The chemical problem at this site on PurQ, a subunit of Staphylococcus aureus phosphoribosylformylglycinamidine synthase, was to cover exposed aromatic and aliphatic side chains, many on loops, while accommodating a neighboring aspartate and arginine. All structures and outcomes here were computed, and none came from an experiment.

Target sequence: MKFAVLVFPGSNCDRDMFNAAIKSGVEAEYVDYRETSLSGFDGVLIPGGFSFGDYLRSGAMASVAPIISEVKRLAAEGKPVLGVCNGFQILTEIGLLPGALLHNDSHLFISRNEELEIVNNHTAFTNLYEQGEKVIYPVAHGEGHYYCTDEIYQQLKANNQIILKYVNNPNGSYDDIAGIVNEKGNVCGMMPHPERALETLLGTDSGVKLFEAMVKSWREQHV

Starting minibinder, 86 residues: PSEEDRKLMIEVSSTLFDLLWSVMEGDDEDTKKYFEEYKKVAEKIKNEDVKKILKEFAEKFEKLKDKDEKAKLTASLIKRLIRILQ

The two are predicted to dock like this:
């Protein structure tokens, strides 16, 4: 199993994402957003950690990044796609996930550990967690307010697409939503950073099971 | 614009994201690197209207000294190129 870790200008979570894949026992390679092929990859990791401040929306790159057509192709093939922070924003901008990410209600950048609840443990990303398990992931964002219409929200609930909720909502996200999957369950977006939750000496290790779940789910498809 | 020019405009836009980031960080070395890279890719564009836009940006960018004004100019060009590509 081999993950592509996308690299965007100003990304500093791409190394954390790469290390998460290696720690879970799979191969990973960095793929610059200017590249045009994801051939040979079994999944895509879209890190965050970049912002253009007030000059430009971070999701604007989704309109012109050459690699996006390949991300869509792999998603359509049923391969796992994980977008964290700016990666989640990109997934909503390109239509692989519903909704949008807005400015935090405070209009302030937030950087801290957040307690979260696993609200659906029957996905390829969450199947190593217990239902209702409390986890701690770091957050670091200024545009973390997840928004969707009531119609989209009812669809998310009916299809069990909400996987992660904030215990103490830091940004005003609709119904405390911190992470979702698509209808097929192979595309996941979240604002908290599981790739920064790999070791207790670094703050928390609650994120390890997310990456291990992705590997377990891939192996089960190859049996 | 032609299919070739559209591909080049995507490459220019990607370079402009790198440039914008380096300007915002105050990284003079990377700013110079990505600005030179921008000029090299921009010269490959054949559409005369797009060439004019890209040349005007380069001339204005070199004359500005303020980091915030450079960032605003760069972001403005990115927005303009995205509109043309849509």
């Amino acid at each position: 199993m081999k993950f592509a870790v996308l690299v965007f200008p100003g990304s500093n979570c791409d190394r954390d994402m790469f290390n998460a894949a290696i720690k879970s026992g799979v191969e990973a390679e960095y793929v610059d957003y200017r590249e045009t092929s994801l051939s040979g990859f079994d999944g895509v990791l879209i890190p965050g950690g970049f912002s253009f401040g007030d000059y430009l929306r971070s999701g604007a790159m989704a309109s012109v990044a050459p690699i996006i057509s390949e991300v869509k192709r792999l998603a359509a093939e049923g391969k796992p796609v994980l977008g964290v922070c700016n990666g989640f924003q990109i997934l909503t901008e390109i239509g692989l996930l519903p909704g949008a990410l807005l400015h935090n209600d405070s209009h302030l950048f937030i950087s801290r550990n957040e307690e979260l609840e696993i609200v659906n443990n029957h996905t390829a990303f969450t199947n190593l967690y217990e239902q209702g398990e409390k986890v701690i992931y770091p957050v670091a964002h200024g545009e973390g307010h997840y928004y969707c219409t009531d119609e989209i929200y009812q669809q998310l609930k009916a299809n069990n697409q909400i996987i992660l909720k904030y215990v103490n909502n830091p940004n005003g996200s609709y119904d405390d939503i911190a992470g979702i999957v698509n209808e097929k369950g192979n595309v996941c977006g979240m604002m908290p950073h599981p790739e920064r939750a790999l070791e207790t000496l670094l703050g928390t290790d609650s994120g390890v099971k997310l990456f291990e779940a992705m590997v377990k789910s891939w192996r089960e498809q190859h049996v | 614009p032609s299919e070739e020019d559209r591909k080049l405009m995507i490459e220019v836009s990607s370079t402009l994201f790198d440039l914008l980031w380096s300007v915002m960080e105050g990284d003079d070395e990377d700013t110079k690197k990505y600005f030179e890279e921008y000029k090299k890719v921009a010269e490959k564009i054949k559409n005369e209207d797009v060439k004019k836009i890209l040349k005007e940006f380069a001339e204005k960018f070199e004359k500005l000294k303020d980091k915030d004004e450079k960032a605003k100019l760069t972001a403005s060009l990115i927005k303009r190129l995205i509109r043309i590509l849509q």

The binder's first helix laid F17, L20, W21 and M24 around target F52, while its fourth helix ran past target Y55, L56 and A60. Binder D18 and E37 formed salt bridges with target R34. Each mutant was built from and compared with the parent, the best design up to that point.

With D18Q+L20H, predicted binding was far weaker. In the parent, D18 had paired with target R34, and L20 had rested on target F52 and L56. The mutant could not be placed reliably, so its contacts were unknown. Removing a charge pair or putting a polar ring on a hydrophobic patch could each have been costly.

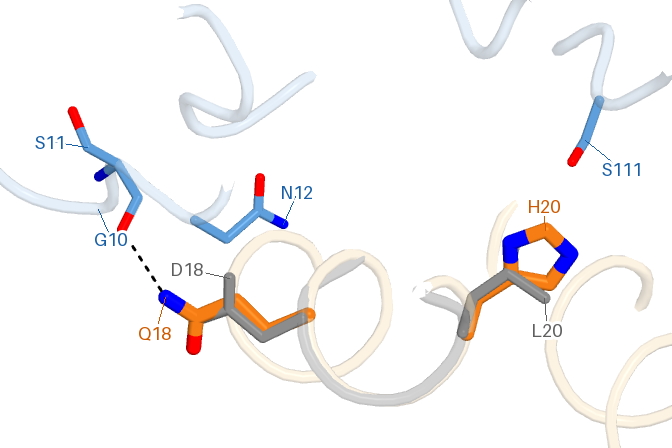
D18Q+L20H, with the old binder overlaid on the new pose, showing old side chains in gray, new ones in orange and target G10, S11, N12 and S111 in blue. These views use one predicted model apiece and draw its polar contacts as dashes; the discussion ignores those that don't recur across predictions.

D18Y+W21Y was predicted to be highly advantageous. Y18 gave up the salt bridge but spread across target F8, P9, D32, Y33 and R34, hydrogen-bonding to D32. Y21 kept the tryptophan's contacts with target P9 and G10 but no longer reached F52. Binder I10 also gained target V64, S14 gained target P66, and T15 formed a hydrogen bond to target R34. A ring that covered nonpolar surface and offered the aspartate a hydroxyl made Y18 the likelier contributor, though neither mutation was isolated. This mutant became the parent.

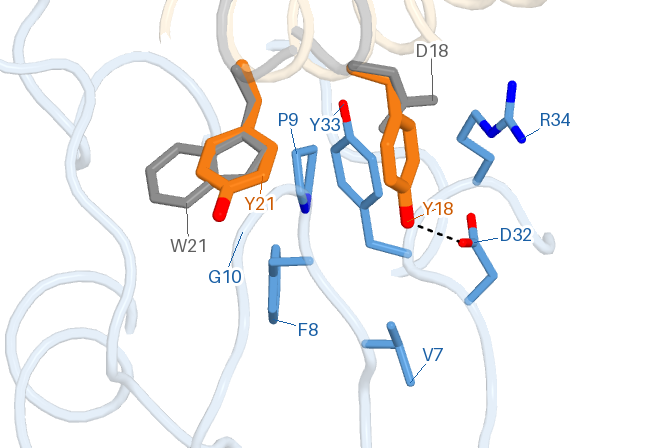
D18Y+W21Y beside target F8, P9, G10, D32, Y33 and R34.

The predicted effect of S13A+Y18D was strongly negative. A13 touched target V64 as serine had. D18 recovered the salt bridge to target R34 and hydrogen-bonded to Y33, but the ring's broad coverage disappeared, along with the contacts recently gained by binder I10, S14 and T15. The charge pair was apparently a poor substitute for aromatic packing.

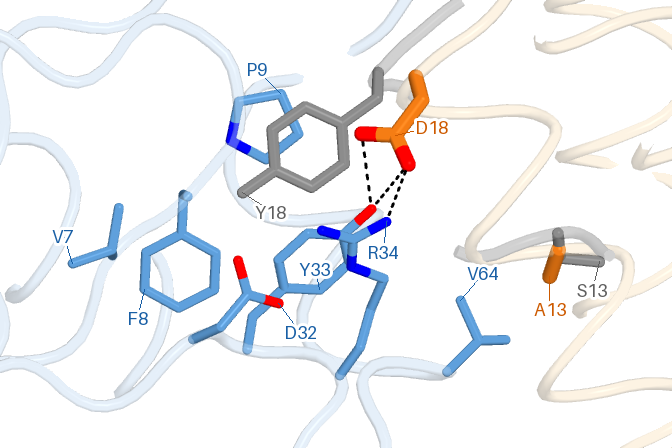
S13A+Y18D with target F8, P9, D32, Y33, R34 and V64.

I10A+D68E+A71L was predicted to be very damaging. Where I10 had covered target V64 and P66, alanine only grazed V64. E68 preserved the hydrogen bond to target Y55, and L71 stayed against that ring. However, binder S14, L20 and M24 lost target P66, L56 and Y55, respectively. Shortening I10 may have loosened one end of the interface while the larger side chains disturbed the other.

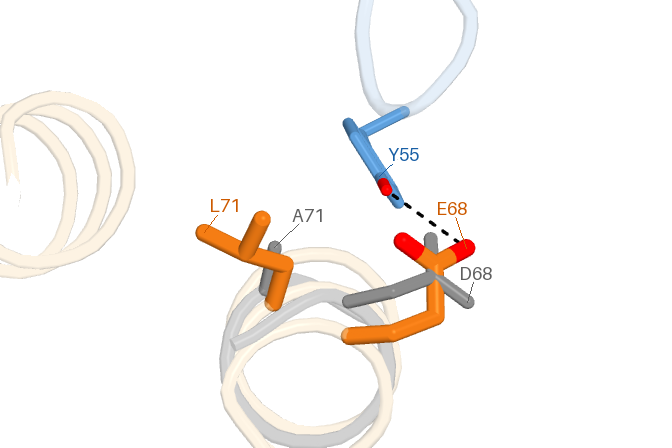
D68E and A71L next to target Y55.

S14Y+I82Y made predicted binding much weaker. S14 had nestled against target Y33, R34 and P66, with a backbone hydrogen bond to Y33. Y14 reached target P9, Y33, M61, V64 and A65 and bonded to the M61 backbone instead. Y82 retained target V64 but traded A60 for S63. Binder L85 gained target V64, whereas I10 and S13 lost it and T15 lost its hydrogen bond. The added bulk probably displaced the first helix, so a longer reach came at the neighbors' expense.

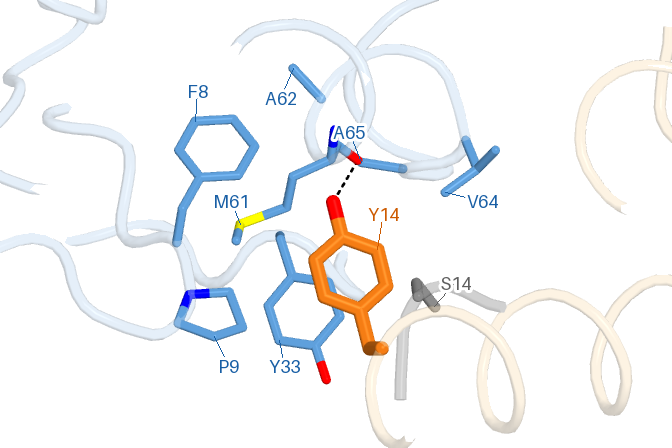
S14Y among target P9, Y33, M61, V64 and A65.

I10T+S13A was predicted to be tolerated, with essentially no change, and the parent was retained. Both positions still met target V64, although T10 did not reach P66. That contact from position 10 therefore seemed dispensable, perhaps because branched threonine preserved enough of isoleucine's shape.

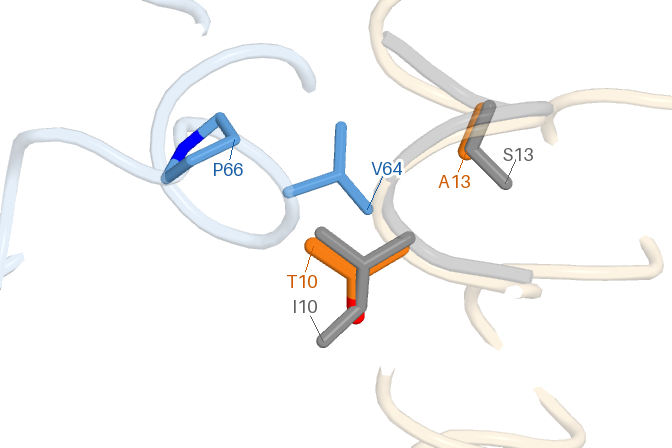
I10T+S13A with target V64 and P66.

For E4R+K51R+A71L, the predicted effect was neutral, and the parent stayed. Binder positions 4 and 51 had no persistent target contact before or after. L71 lay against target Y55 as alanine had, while binder I10, M24 and I82 lost target V64, Y55 and A60, respectively. Leucine appeared acceptable here, which pointed toward I10A, D68E or the combination as the source of the earlier triple mutant's decline.

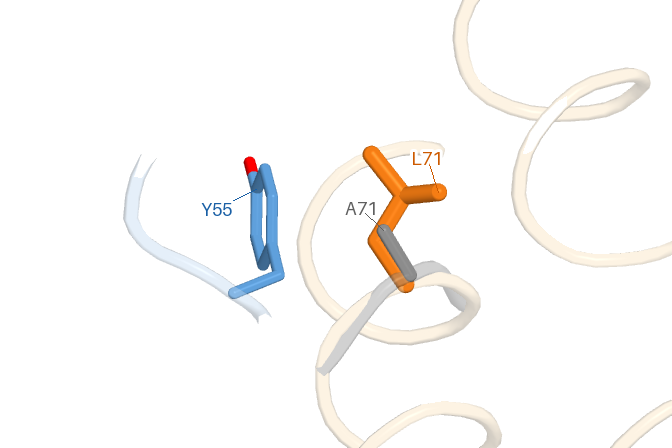
A71L beside target Y55.

Predicted binding was stronger with V12A+S13A+K65R, and all three mutations were carried forward. A13 kept serine's contact with target V64, while binder positions 12 and 65 remained off the interface. The contacts did not explain the gain. Alanine favors helices and suits a valine neighbor, but S13A had brought no net benefit alongside I10T, so it could not be given the credit.

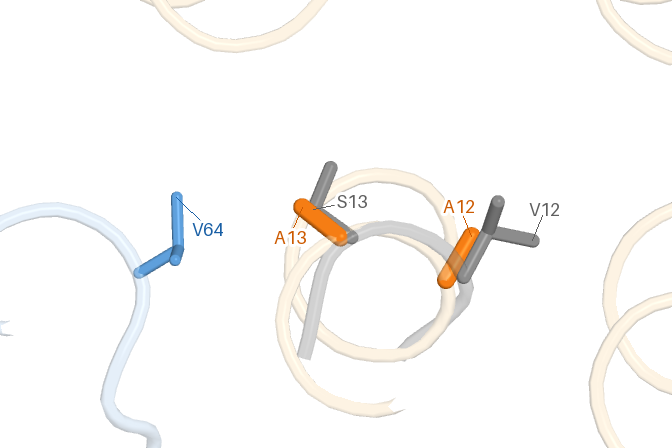
V12A and S13A, shown with target V64.

L20K+D68Y was predicted to be severely harmful. L20 had covered target F52 and L56, and D68 had hydrogen-bonded to target Y55. No dependable binding geometry emerged for the mutant. Burying a lysine charge is usually expensive, and the result echoed the L20H mutant, suggesting that position 20 needed a nonpolar side chain, although both mutants carried a second change.

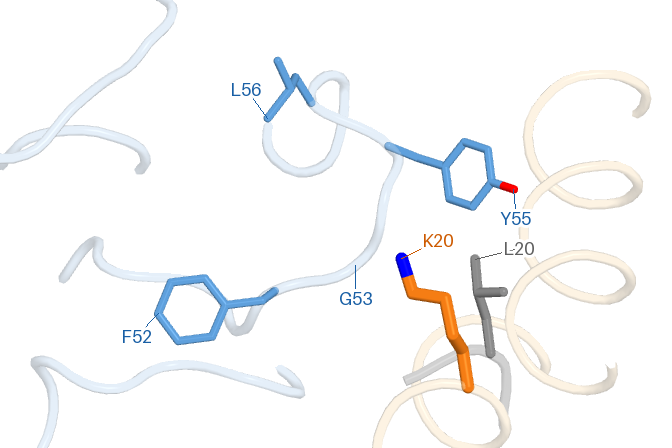
L20K with target F52, G53, Y55 and L56.

E4R+T74I had a slightly positive predicted effect and became the parent. Neither binder position engaged the target consistently, before or after mutation. Isoleucine might have stabilized the fourth helix, but the contacts offered no explanation for this small gain.

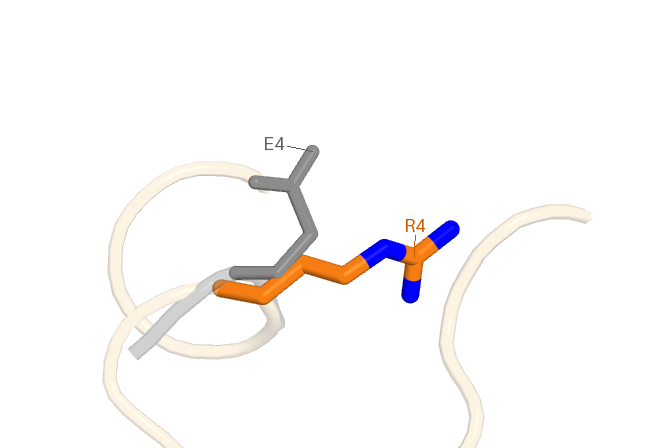
E4R on the binder, with no target residue near enough to draw.

Y34Q+A71W left predicted binding far weaker. Binder Y34, on the second helix, had only brushed target R34, while A71 had sat against target Y55. The mutant's placement was too uncertain to assign contacts. Tryptophan may have overfilled a space that accepted leucine, or removing the binder's tyrosine may have unsettled its fold.

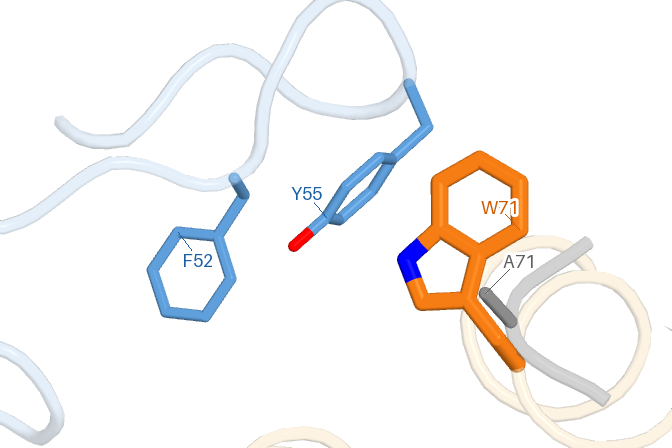
A71W with target F52 and Y55.

F17E+Y18N was predicted to be highly damaging. F17 had spanned target F52, L56, A60, M61 and V64, of which glutamate retained only F52 and M61. N18 merely skimmed target P9 and G10, without tyrosine's bond to D32. Neighboring contacts rearranged, and binder S14 lost its backbone hydrogen bond to target Y33. Removing adjacent rings while placing a charge in the hydrophobic center was the likely cause.

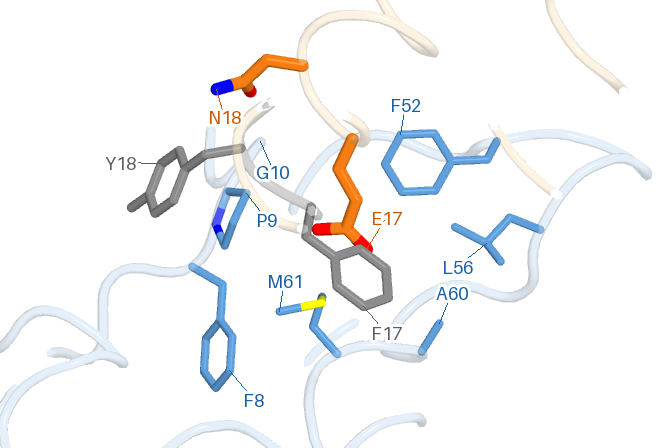
F17E+Y18N with target P9, G10, F52, L56, A60 and M61.

For Y18Q+A71L, predicted binding was much weaker. Q18 still lay against target P9, Y33 and R34 but missed F8 and D32. L71 kept target Y55, binder M24 lost it, and binder I10 lost target V64. Since both losses had also occurred in the neutral A71L mutant, Y18Q was the more plausible cause, with a flexible amide failing to replace the ring.

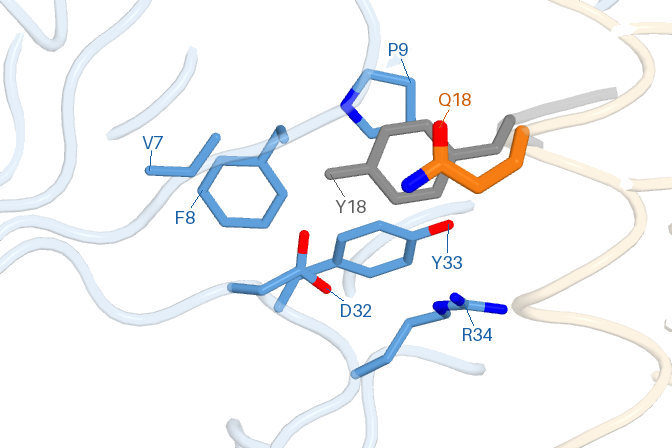
Y18Q near target F8, P9, D32, Y33 and R34.

Y18E+D68E had a large negative predicted effect. E18 touched target P9 and hydrogen-bonded to Y33, but brought a negative charge close to target D32, the tyrosine's former partner. E68 remained against target Y55, this time without a hydrogen bond, and binder I10 came away from target V64 and P66. Charge repulsion and lost aromatic packing probably both contributed, though a cost from D68E could not be excluded.

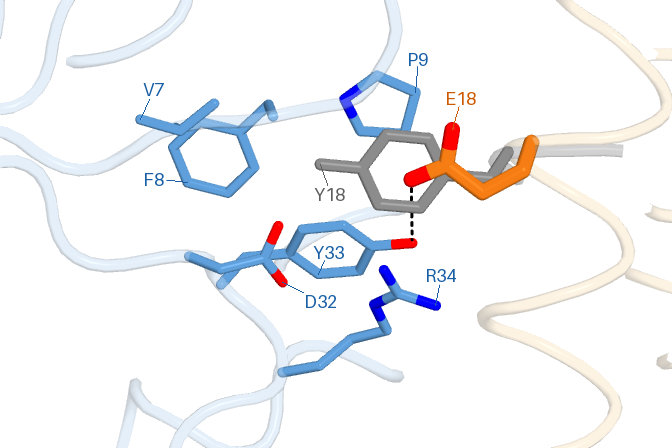
Y18E near target F8, P9, D32, Y33 and R34.

The best design overall carried E4R+V12A+S13A+D18Y+W21Y+K65R+T74I. Its interface was modelled with confidence, and its predicted binding was far stronger than that of the starting design.

Final sequence: PSERDRKLMIEAASTLFYLLYSVMEGDDEDTKKYFEEYKKVAEKIKNEDVKKILKEFAEKFEKLRDKDEKAKLIASLIKRLIRILQ

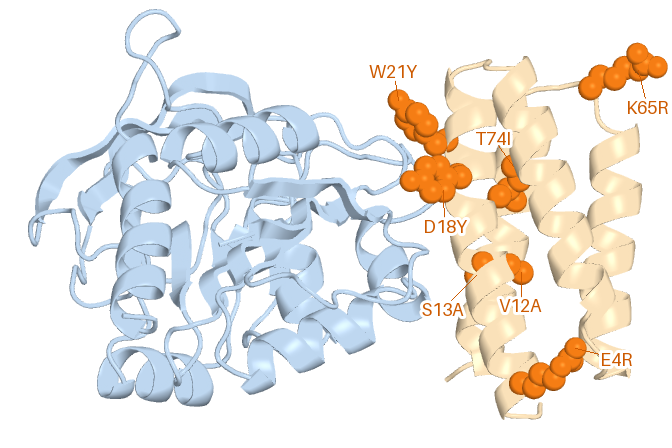
The final complex, with the target in pale blue, the binder in pale orange and side chains that differ from the start as orange spheres.

The predictions favored an interface carried by the binder's first helix. Tyrosine at 18 covered the target's F8, P9, Y33 and R34 and bonded to D32, while phenylalanine at 17 and leucine at 20 supplied nonpolar surface for target F52 and L56. Around them, the preferred binder residues were a branched side chain at 10, small ones at 13 and 14, and tyrosine at 21, with T15 and E37 as polar partners for target R34. On the fourth helix, aspartate at 68 and alanine or leucine at 71 suited target Y55. Although the mutations always came in groups, the predictions argued against polar or charged residues at 17 and 20, acids or amides at 18, and large rings at 14 and 71.